Interviewer: We have a nanobody and its target, an HPt domain-containing protein from Aliivibrio.

The target sequence is: MINIEMLDDMFGGDKEITQQLFELYLEENATTGDIILTQYESNDLSALFHTSHTLSGALGNLCEMDILPKIKEIEAAAKTENTPNKETIDTVIEGLNKIKEQMRNHLSS

The starting nanobody is: QLQLVESGGGLVQAGGSMRLSCAASRNFPFYYNGWHRQAPGKQRELVAKIIIDRTSDADSVKGRFTISRDNTKNTVYLQMNSLKVEDTAVYYCAAIVRDSLAFYWGQGTQVTVSS

Structure prediction before any mutation:
Amino acid sequence: MINIEMLDDMFGGDKEITQQLFELYLEENATTGDIILTQYESNDLSALFHTSHTLSGALGNLCEMDILPKIKEIEAAAKTENTPNKETIDTVIEGLNKIKEQMRNHLSS
Amino acid sequence: QLQLVESGGGLVQAGGSMRLSCAASRNFPFYYNGWHRQAPGKQRELVAKIIIDRTSDADSVKGRFTISRDNTKNTVYLQMNSLKVEDTAVYYCAAIVRDSLAFYWGQGTQVTVSS
Repeated sequence: MINIEMLDDMFGGDKEITQQLFELYLEENATTGDIILTQYESNDLSALFHTSHTLSGALGNLCEMDILPKIKEIEAAAKTENTPNKETIDTVIEGLNKIKEQMRNHLSS
Repeated sequence: QLQLVESGGGLVQAGGSMRLSCAASRNFPFYYNGWHRQAPGKQRELVAKIIIDRTSDADSVKGRFTISRDNTKNTVYLQMNSLKVEDTAVYYCAAIVRDSLAFYWGQGTQVTVSS
């Protein structure tokens, strides 16, 4: 889950910047969970590394605190040409859906 | 690693103009470029931004400041006109890279507007 208070504090309490960051994230990452699943199922470890690396950076910068370690596990495995655990993949995909819901609820509030 | 370096700050008389530059060390596709400022004893505030290709300015500087970007030079500019003593602050450029959403801040450049 995103720590929205910490993210707001980063920008001096400017909630508009947080809202815009959520809009930018959703524009780029609405289907990232599906992309990860496809890359995992096709064993495309090079693509999975790039996707998980980019995602790890984005969510880290957005103060995500719960699934980020699992995304880094996927990244580390793919970097060394190893297939990540399916349980880790499933956990990340579920977490990404919850993050999307959190962001959409924040934008509509 | 991306580095942002501000330049162009200094002393200017009220009513004057000044142009700030923010050079990026690498050519990345940016989602966001912004100028923020922090006056003594105040919180950092946004003054102008670019999201993709759309520009806007903050109400506090409405119509006086213009942000622009030259992608061939990896440089973002802030044109400041009709400067007021209240515009005295350290000005920071910020950028968000498209793929990572990584935030990068420059070191800041001092703008001092004298009456």

How does it sit on the target?

Designer: The model finds no convincing placement, so its residues have no dependable contacts. All structures and binding outcomes here are predictions, with no affinity measurements behind them. Numbering runs sequentially along each chain rather than following an antibody scheme, and residues belong to the nanobody unless I assign them to the target.

Interviewer: The first step combines K49Y in CDR2 with S100W and F103R in CDR3. What happens?

Designer: Predicted affinity decreases. This variant has no reliable placement either, so contacts cannot explain the drop or single out a substitution. The starting design remains the current lead.

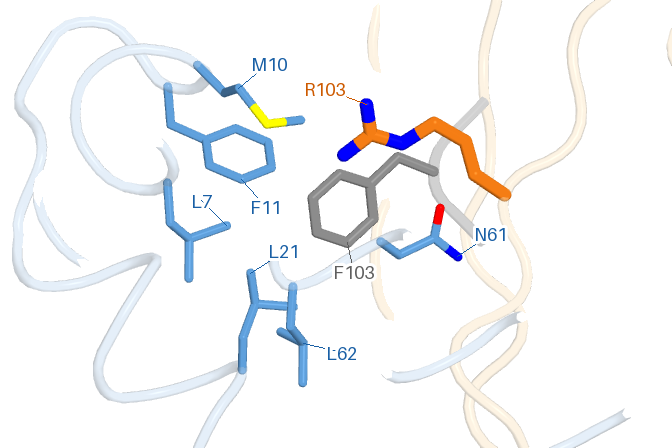
F103R is shown with target M10, F11 and N61, with the old side chain gray, the new one orange and target residues blue. Only one of the repeated predictions is pictured each time, with dashes for its possible hydrogen bonds; the text goes by what most predictions agree on, which may be fewer bonds.

Interviewer: What about F103L alone?

Designer: Predicted binding is about the same. Exchanging the aromatic ring for a smaller hydrophobic side chain leaves the placement uncertain, and the substitution is not kept.

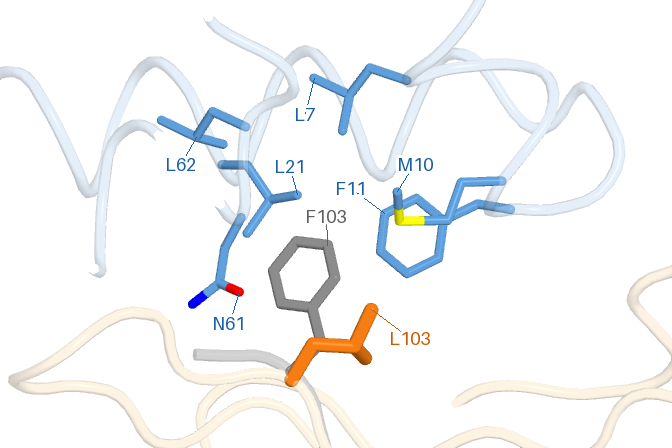
F103L is shown with target M10, F11 and N61.

Interviewer: And I96F with R98H, both in CDR3?

Designer: The calculation disfavors the pair, and it is dropped. It adds bulk at 96 and largely removes a positive charge at 98, but without a trustworthy complex I cannot say which matters.

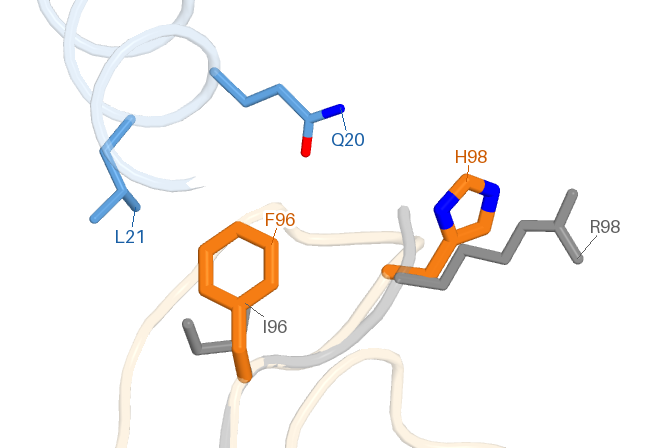
I96F and R98H appear with target Q20 and L21, the old binder overlaid on the new pose.

Interviewer: In CDR1, how does Y31K fare?

Designer: Predicted affinity is essentially unchanged. K31 does rest against target L24 and form salt bridges with target E27 and E28. Lysine suits those acidic neighbors, yet plausible contacts bring no overall gain here, so Y31 stays.

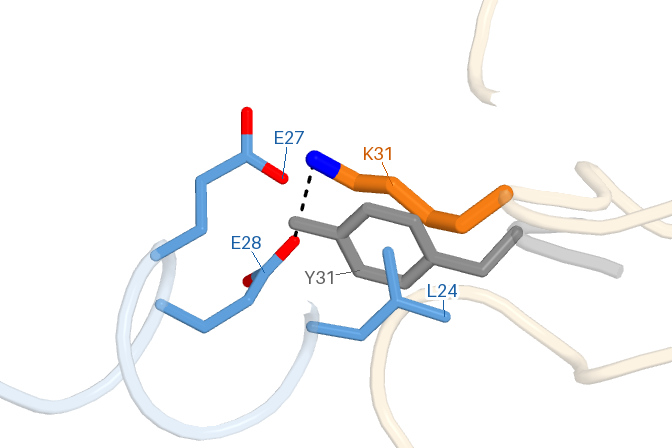
Y31K is drawn with target L24, E27 and E28.

Interviewer: What does Y32D do next door?

Designer: By the model, this variant is less likely to bind, so we keep Y32. Trading an aromatic surface for a small charged group may be costly, though there is no settled pose to confirm that.

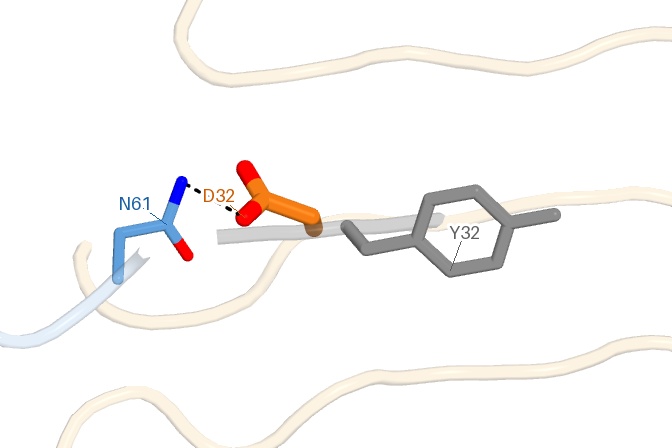
Y32D appears with target N61, the old binder overlaid on the new pose.

Interviewer: Suppose Y32I, R98N and F103I come together.

Designer: The calculation shows no real preference between this variant and the start. The placement is still unresolved, and none of these substitutions is carried forward.

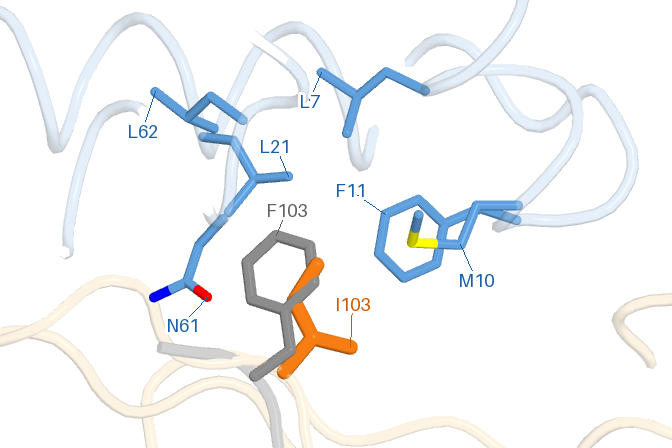
F103I is shown with target M10, F11 and N61.

Interviewer: How about I51L and I52R in CDR2, along with F103Y?

Designer: Predicted affinity increases, and this becomes the current lead. The nanobody now has a defined seat. L51 lies against target E16 and Q20, while R52 hydrogen-bonds to target Q20 and forms a salt bridge with target E27. Y103 nestles against target M10, F11 and N61. Anchors in both loops plausibly fix the orientation, but the credit belongs to the combination.

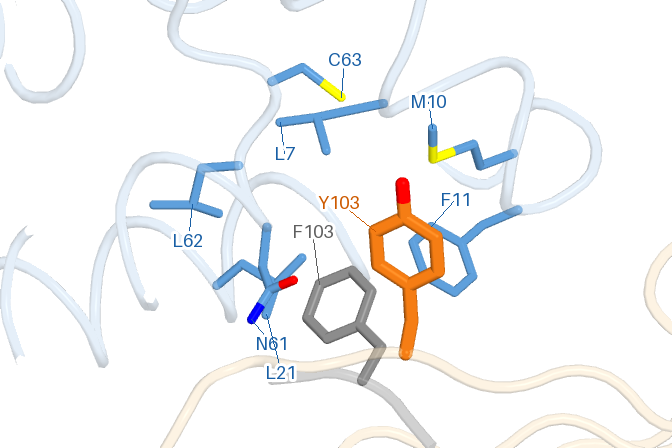
F103Y is drawn with target M10, F11, N61 and C63.

Interviewer: From there, the next step is Y32F, R52T and Y103W. What do the outgoing residues touch?

Designer: Y32 contacts target F11 and I17, R52 engages target Q20 and E27, and Y103 meets target M10, F11 and N61. With all three replaced, predicted binding is much weaker, and the defined pose disappears. Losing the salt bridge could contribute, as could either aromatic change. The current lead stands.

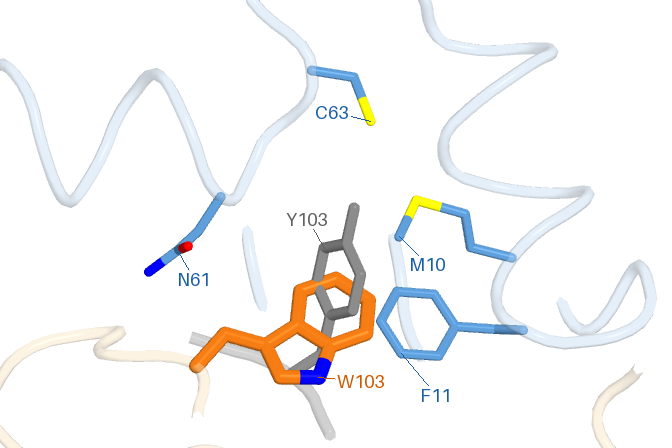
Y103W is shown with target M10, F11, N61 and C63.

Interviewer: Y31F removes just a hydroxyl. What is the tyrosine doing?

Designer: Y31 hydrogen-bonds to target Q20, including its backbone, and leans on target Q20 and L24. The substitution is predicted to boost binding and is kept. F31 gives up the hydrogen bonds but covers target Q20, L21 and L24, and L51 now also reaches target I17. I infer that this leucine-rich patch prefers a purely nonpolar ring. A buried hydroxyl must shed water, and its hydrogen bonds do not always repay that cost.

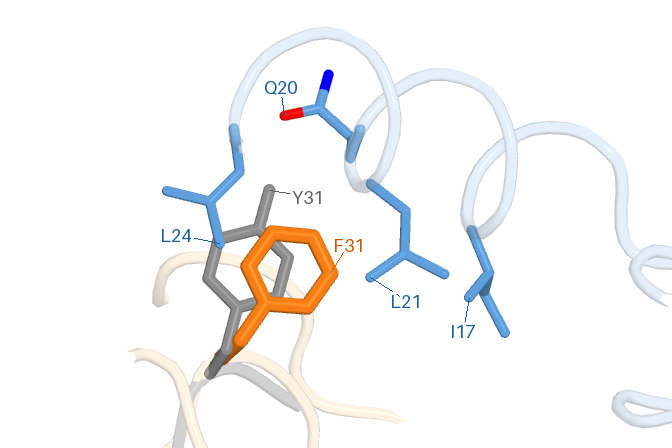
Y31F appears with target I17, Q20, L21 and L24.

Interviewer: What comes of pairing T55I in CDR2 with S100R?

Designer: T55 has no consistent contact with the target, and S100 hydrogen-bonds through its backbone to target N61. The pair is favored by the calculation, and both join the current lead. R100 retains that backbone bond, adds a hydrogen bond to target H53 and stretches across target T54 and G57. Elsewhere, R98 gains a salt bridge with target E28, and L101 meets target L21. I55 still has no regular partner, so the arginine's reach seems the likelier explanation, although this step does not isolate it.

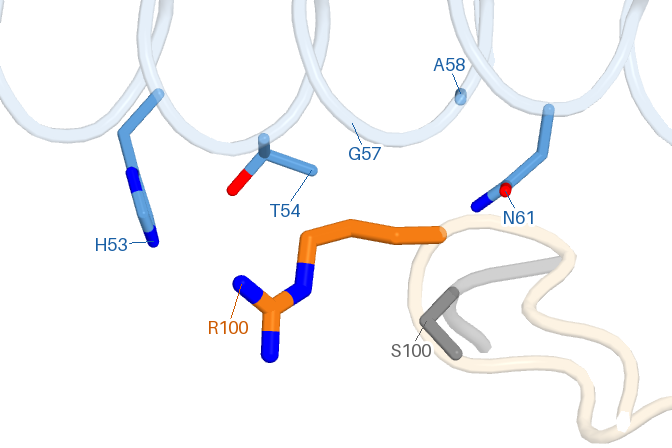
S100R is drawn with target H53, T54, G57, A58 and N61.

Interviewer: And R98W?

Designer: R98 lies along target L24 and pairs with target E28. With tryptophan there, predicted affinity decreases sharply. W98 contacts target L21 and L24 but cannot make the salt bridge, and R100 loses its hold on target H53, T54 and G57. In this pose, extra hydrophobic surface apparently cannot make up for the missing charge and a disturbed loop. R98 stays.

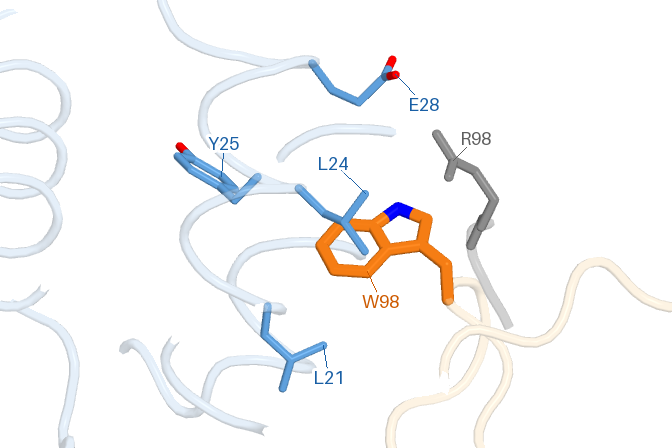
R98W is shown with target L21, L24, Y25 and E28.

Interviewer: Back at position 31, what does F31D do?

Designer: It replaces the ring covering target Q20, L21 and L24, and is predicted to diminish binding greatly. D31 keeps only target L24. Although L101 picks up target Y25, L51 loses target I17, and R100 loses target H53 and T54. A short carboxylate is probably a poor match for leucines on an already acidic helix, so F31 remains.

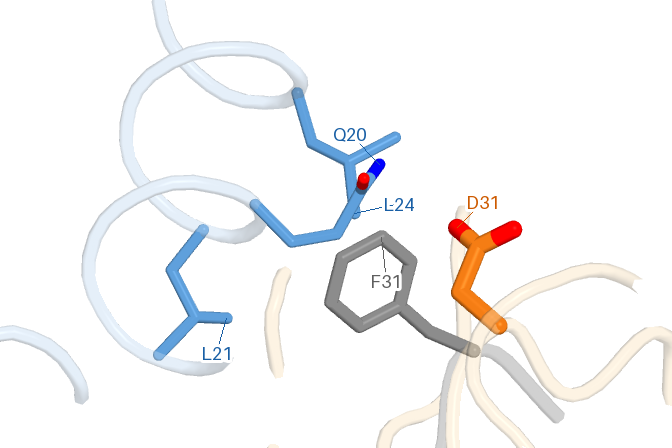
F31D appears with target Q20, L21 and L24.

Interviewer: What if F31Y is combined with L101T and Y103V?

Designer: F31 occupies that same patch, L101 in CDR3 sits among target L21, L24, A58 and L62, and Y103 contacts target M10, F11 and N61. The model makes this variant far less likely to bind and can no longer place it reliably. Tyrosine at 31 is already the less favored ring, and shrinking the other side chains probably strips away hydrophobic contact too. None is kept.

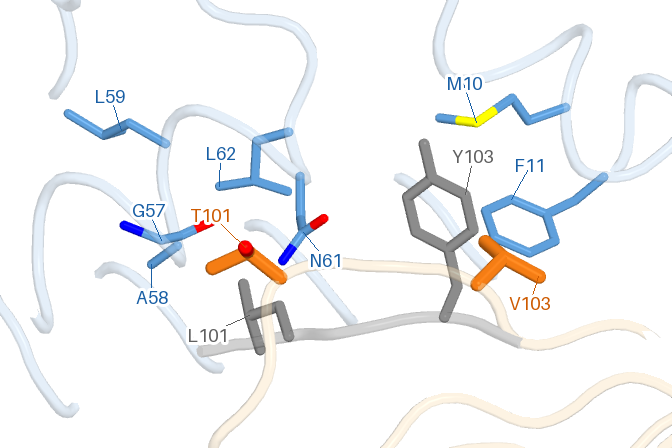
L101T and Y103V appear with target M10, F11, A58, N61 and L62, the variant overlaid on the earlier design's pose.

Interviewer: Within CDR3, how do R100T, L101G and A102G fare together?

Designer: R100 engages target H53, T54, G57 and N61, L101 sits in its hydrophobic pocket, and A102 only grazes target N61. The calculation strongly disfavors this set, leaving the current lead in place. T100 merely brushes target G57, A58 and N61, G101 offers a backbone hydrogen bond to target N61, and G102 remains peripheral. The glycines presumably leave the pocket empty and make the loop more flexible.

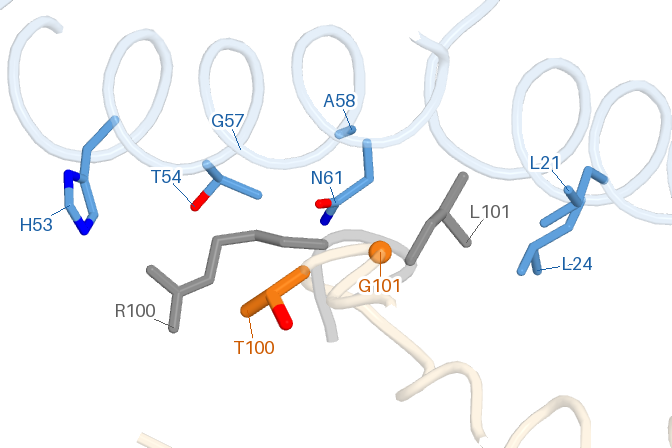
R100T and L101G are drawn with target L21, L24, H53, T54 and N61.

Interviewer: And just R100T with A102G, leaving L101 in place?

Designer: That again replaces the arginine reaching target H53 and the alanine skimming target N61. Predicted binding is weaker than for the current lead, so the pair is dropped. T100 retains only the backbone bond to target N61, G102 makes little contact, and L101 loses target L21. The decline is smaller than in the previous step, which differs only by L101G, suggesting that the side chain at 101 matters in its own right.

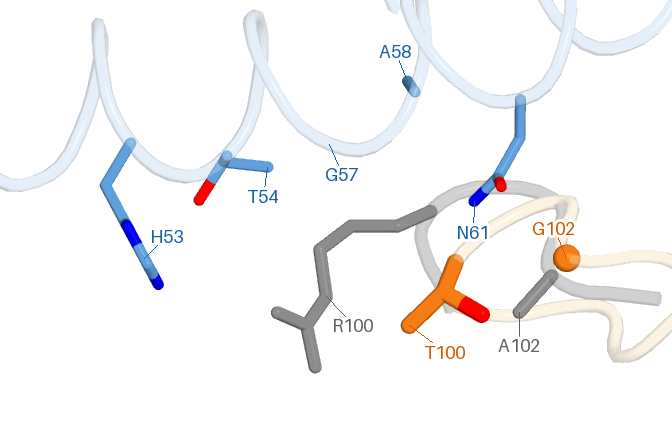
R100T and A102G are shown with target H53, T54, G57, A58 and N61.

Interviewer: What happens with L101Y alone?

Designer: L101 touches target L21, L24, A58 and L62. With tyrosine, predicted affinity increases, and the variant becomes the current lead. Y101 preserves those contacts, adds target Y25 and hydrogen-bonds to target E28, while R52 settles against target Q20. The pocket seems to have room for a ring, with an acidic partner at its edge. That may be why a hydroxyl is welcome here but less so at 31.

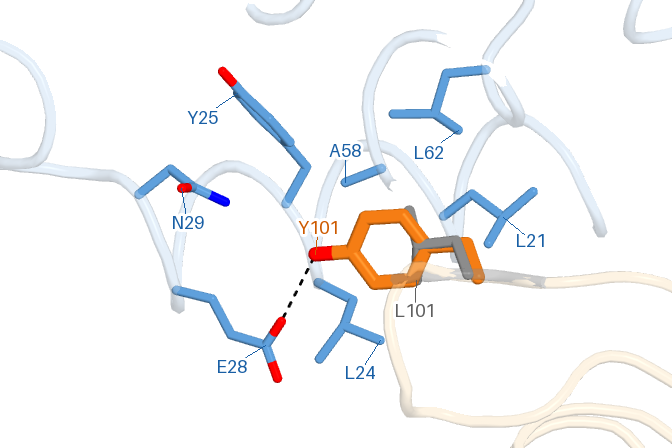
L101Y appears with target L21, L24, Y25, E28, A58 and L62.

Interviewer: How about Y32H, K49Y and Y101A?

Designer: Y32 rests on target F11 and I17, K49 forms salt bridges with target D14 and E16, and Y101 fills the pocket just described. Predicted binding becomes far weaker, and no credible pose remains. The set probably sacrifices charge pairing and hydrophobic burial at once, though their shares cannot be separated. We keep the current lead.

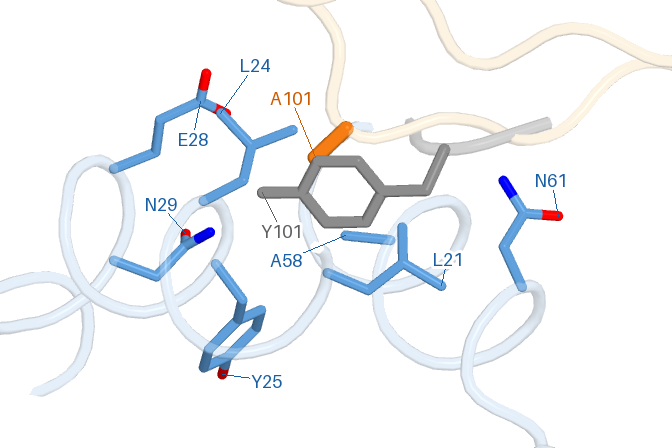
Y101A is drawn with target L21, L24, Y25, E28 and A58.

Interviewer: What does a positive charge do at 31, with F31R?

Designer: The outgoing ring again lies over target Q20, L21 and L24. Predicted affinity decreases steeply, so F31 is retained. R31 hardly reaches target Q20 and L24, R52 loses its salt bridge with target E27, and R98 parts from target L24 and E28. With both aspartate and arginine disfavored, the position appears to need nonpolar contact. Lysine's neutral result earlier comes from the unsettled starting design, which may have little to lose.

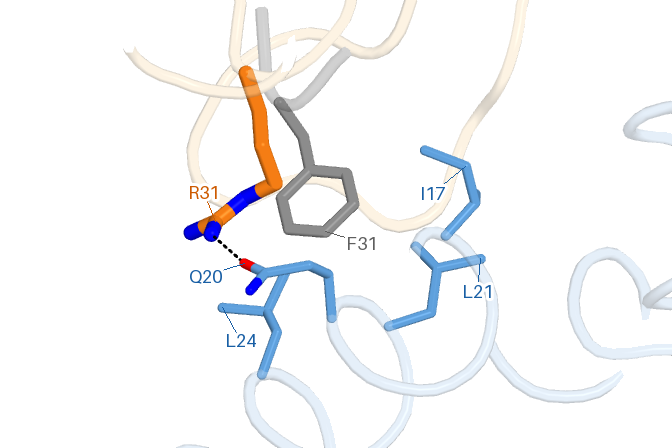
F31R is shown with target I17, Q20, L21 and L24.

Interviewer: And L51F in CDR2?

Designer: L51 fits against target E16, I17 and Q20. The substitution is predicted to diminish binding substantially and is not kept. F51 holds only target Q20, while Y32 loses target F11, R52 no longer rests on target Q20, and Y103 loses target N61. The larger, rigid ring may fit poorly and shift the nanobody off its other contacts.

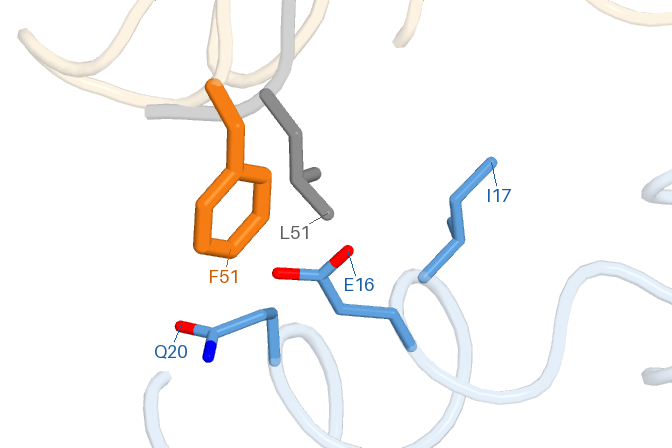
L51F appears with target E16, I17 and Q20.

Interviewer: Which design comes out best overall?

Designer: The one carrying Y31F, I51L, I52R, T55I, S100R, L101Y and F103Y. Its predicted binding is far stronger than the start's, and its interface is confidently modelled.

Its sequence is: QLQLVESGGGLVQAGGSMRLSCAASRNFPFFYNGWHRQAPGKQRELVAKILRDRISDADSVKGRFTISRDNTKNTVYLQMNSLKVEDTAVYYCAAIVRDRYAYYWGQGTQVTVSS

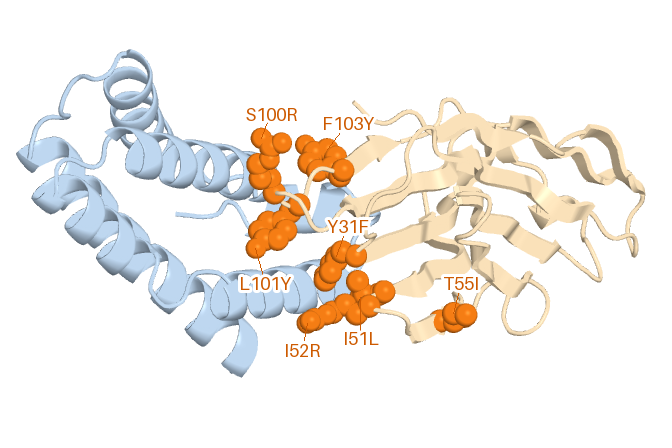
The whole final complex shows the target in pale blue and the binder in pale orange, with side chains that differ from the start as orange spheres.

Interviewer: So what does this target want from a binder?

Designer: The predictions favor a closely fitted hydrophobic center. Single substitutions support phenylalanine at 31, over target L21 and L24, and tyrosine at 101, filling the neighboring pocket and reaching target E28. At 51, leucine is favored over phenylalanine. Target F11 is surrounded by Y32, I96, Y103 and framework H36 and W105, though their individual contributions are less certain.

Around that center, the predictions favor long, positively charged side chains facing the target's acids: K49 with target D14 and E16, R54 with target E16, R52 with target E27, and R98 with target E28. R100 extends the interface to target H53 while its backbone holds target N61. Of these, only R98 is tested on its own.

The calculation disfavors either charge at 31, aromatic bulk at 51 or 98, and combinations that shorten the side chains at 100 or 101. It favors a larger ring where the target has room for one and the surrounding contacts survive.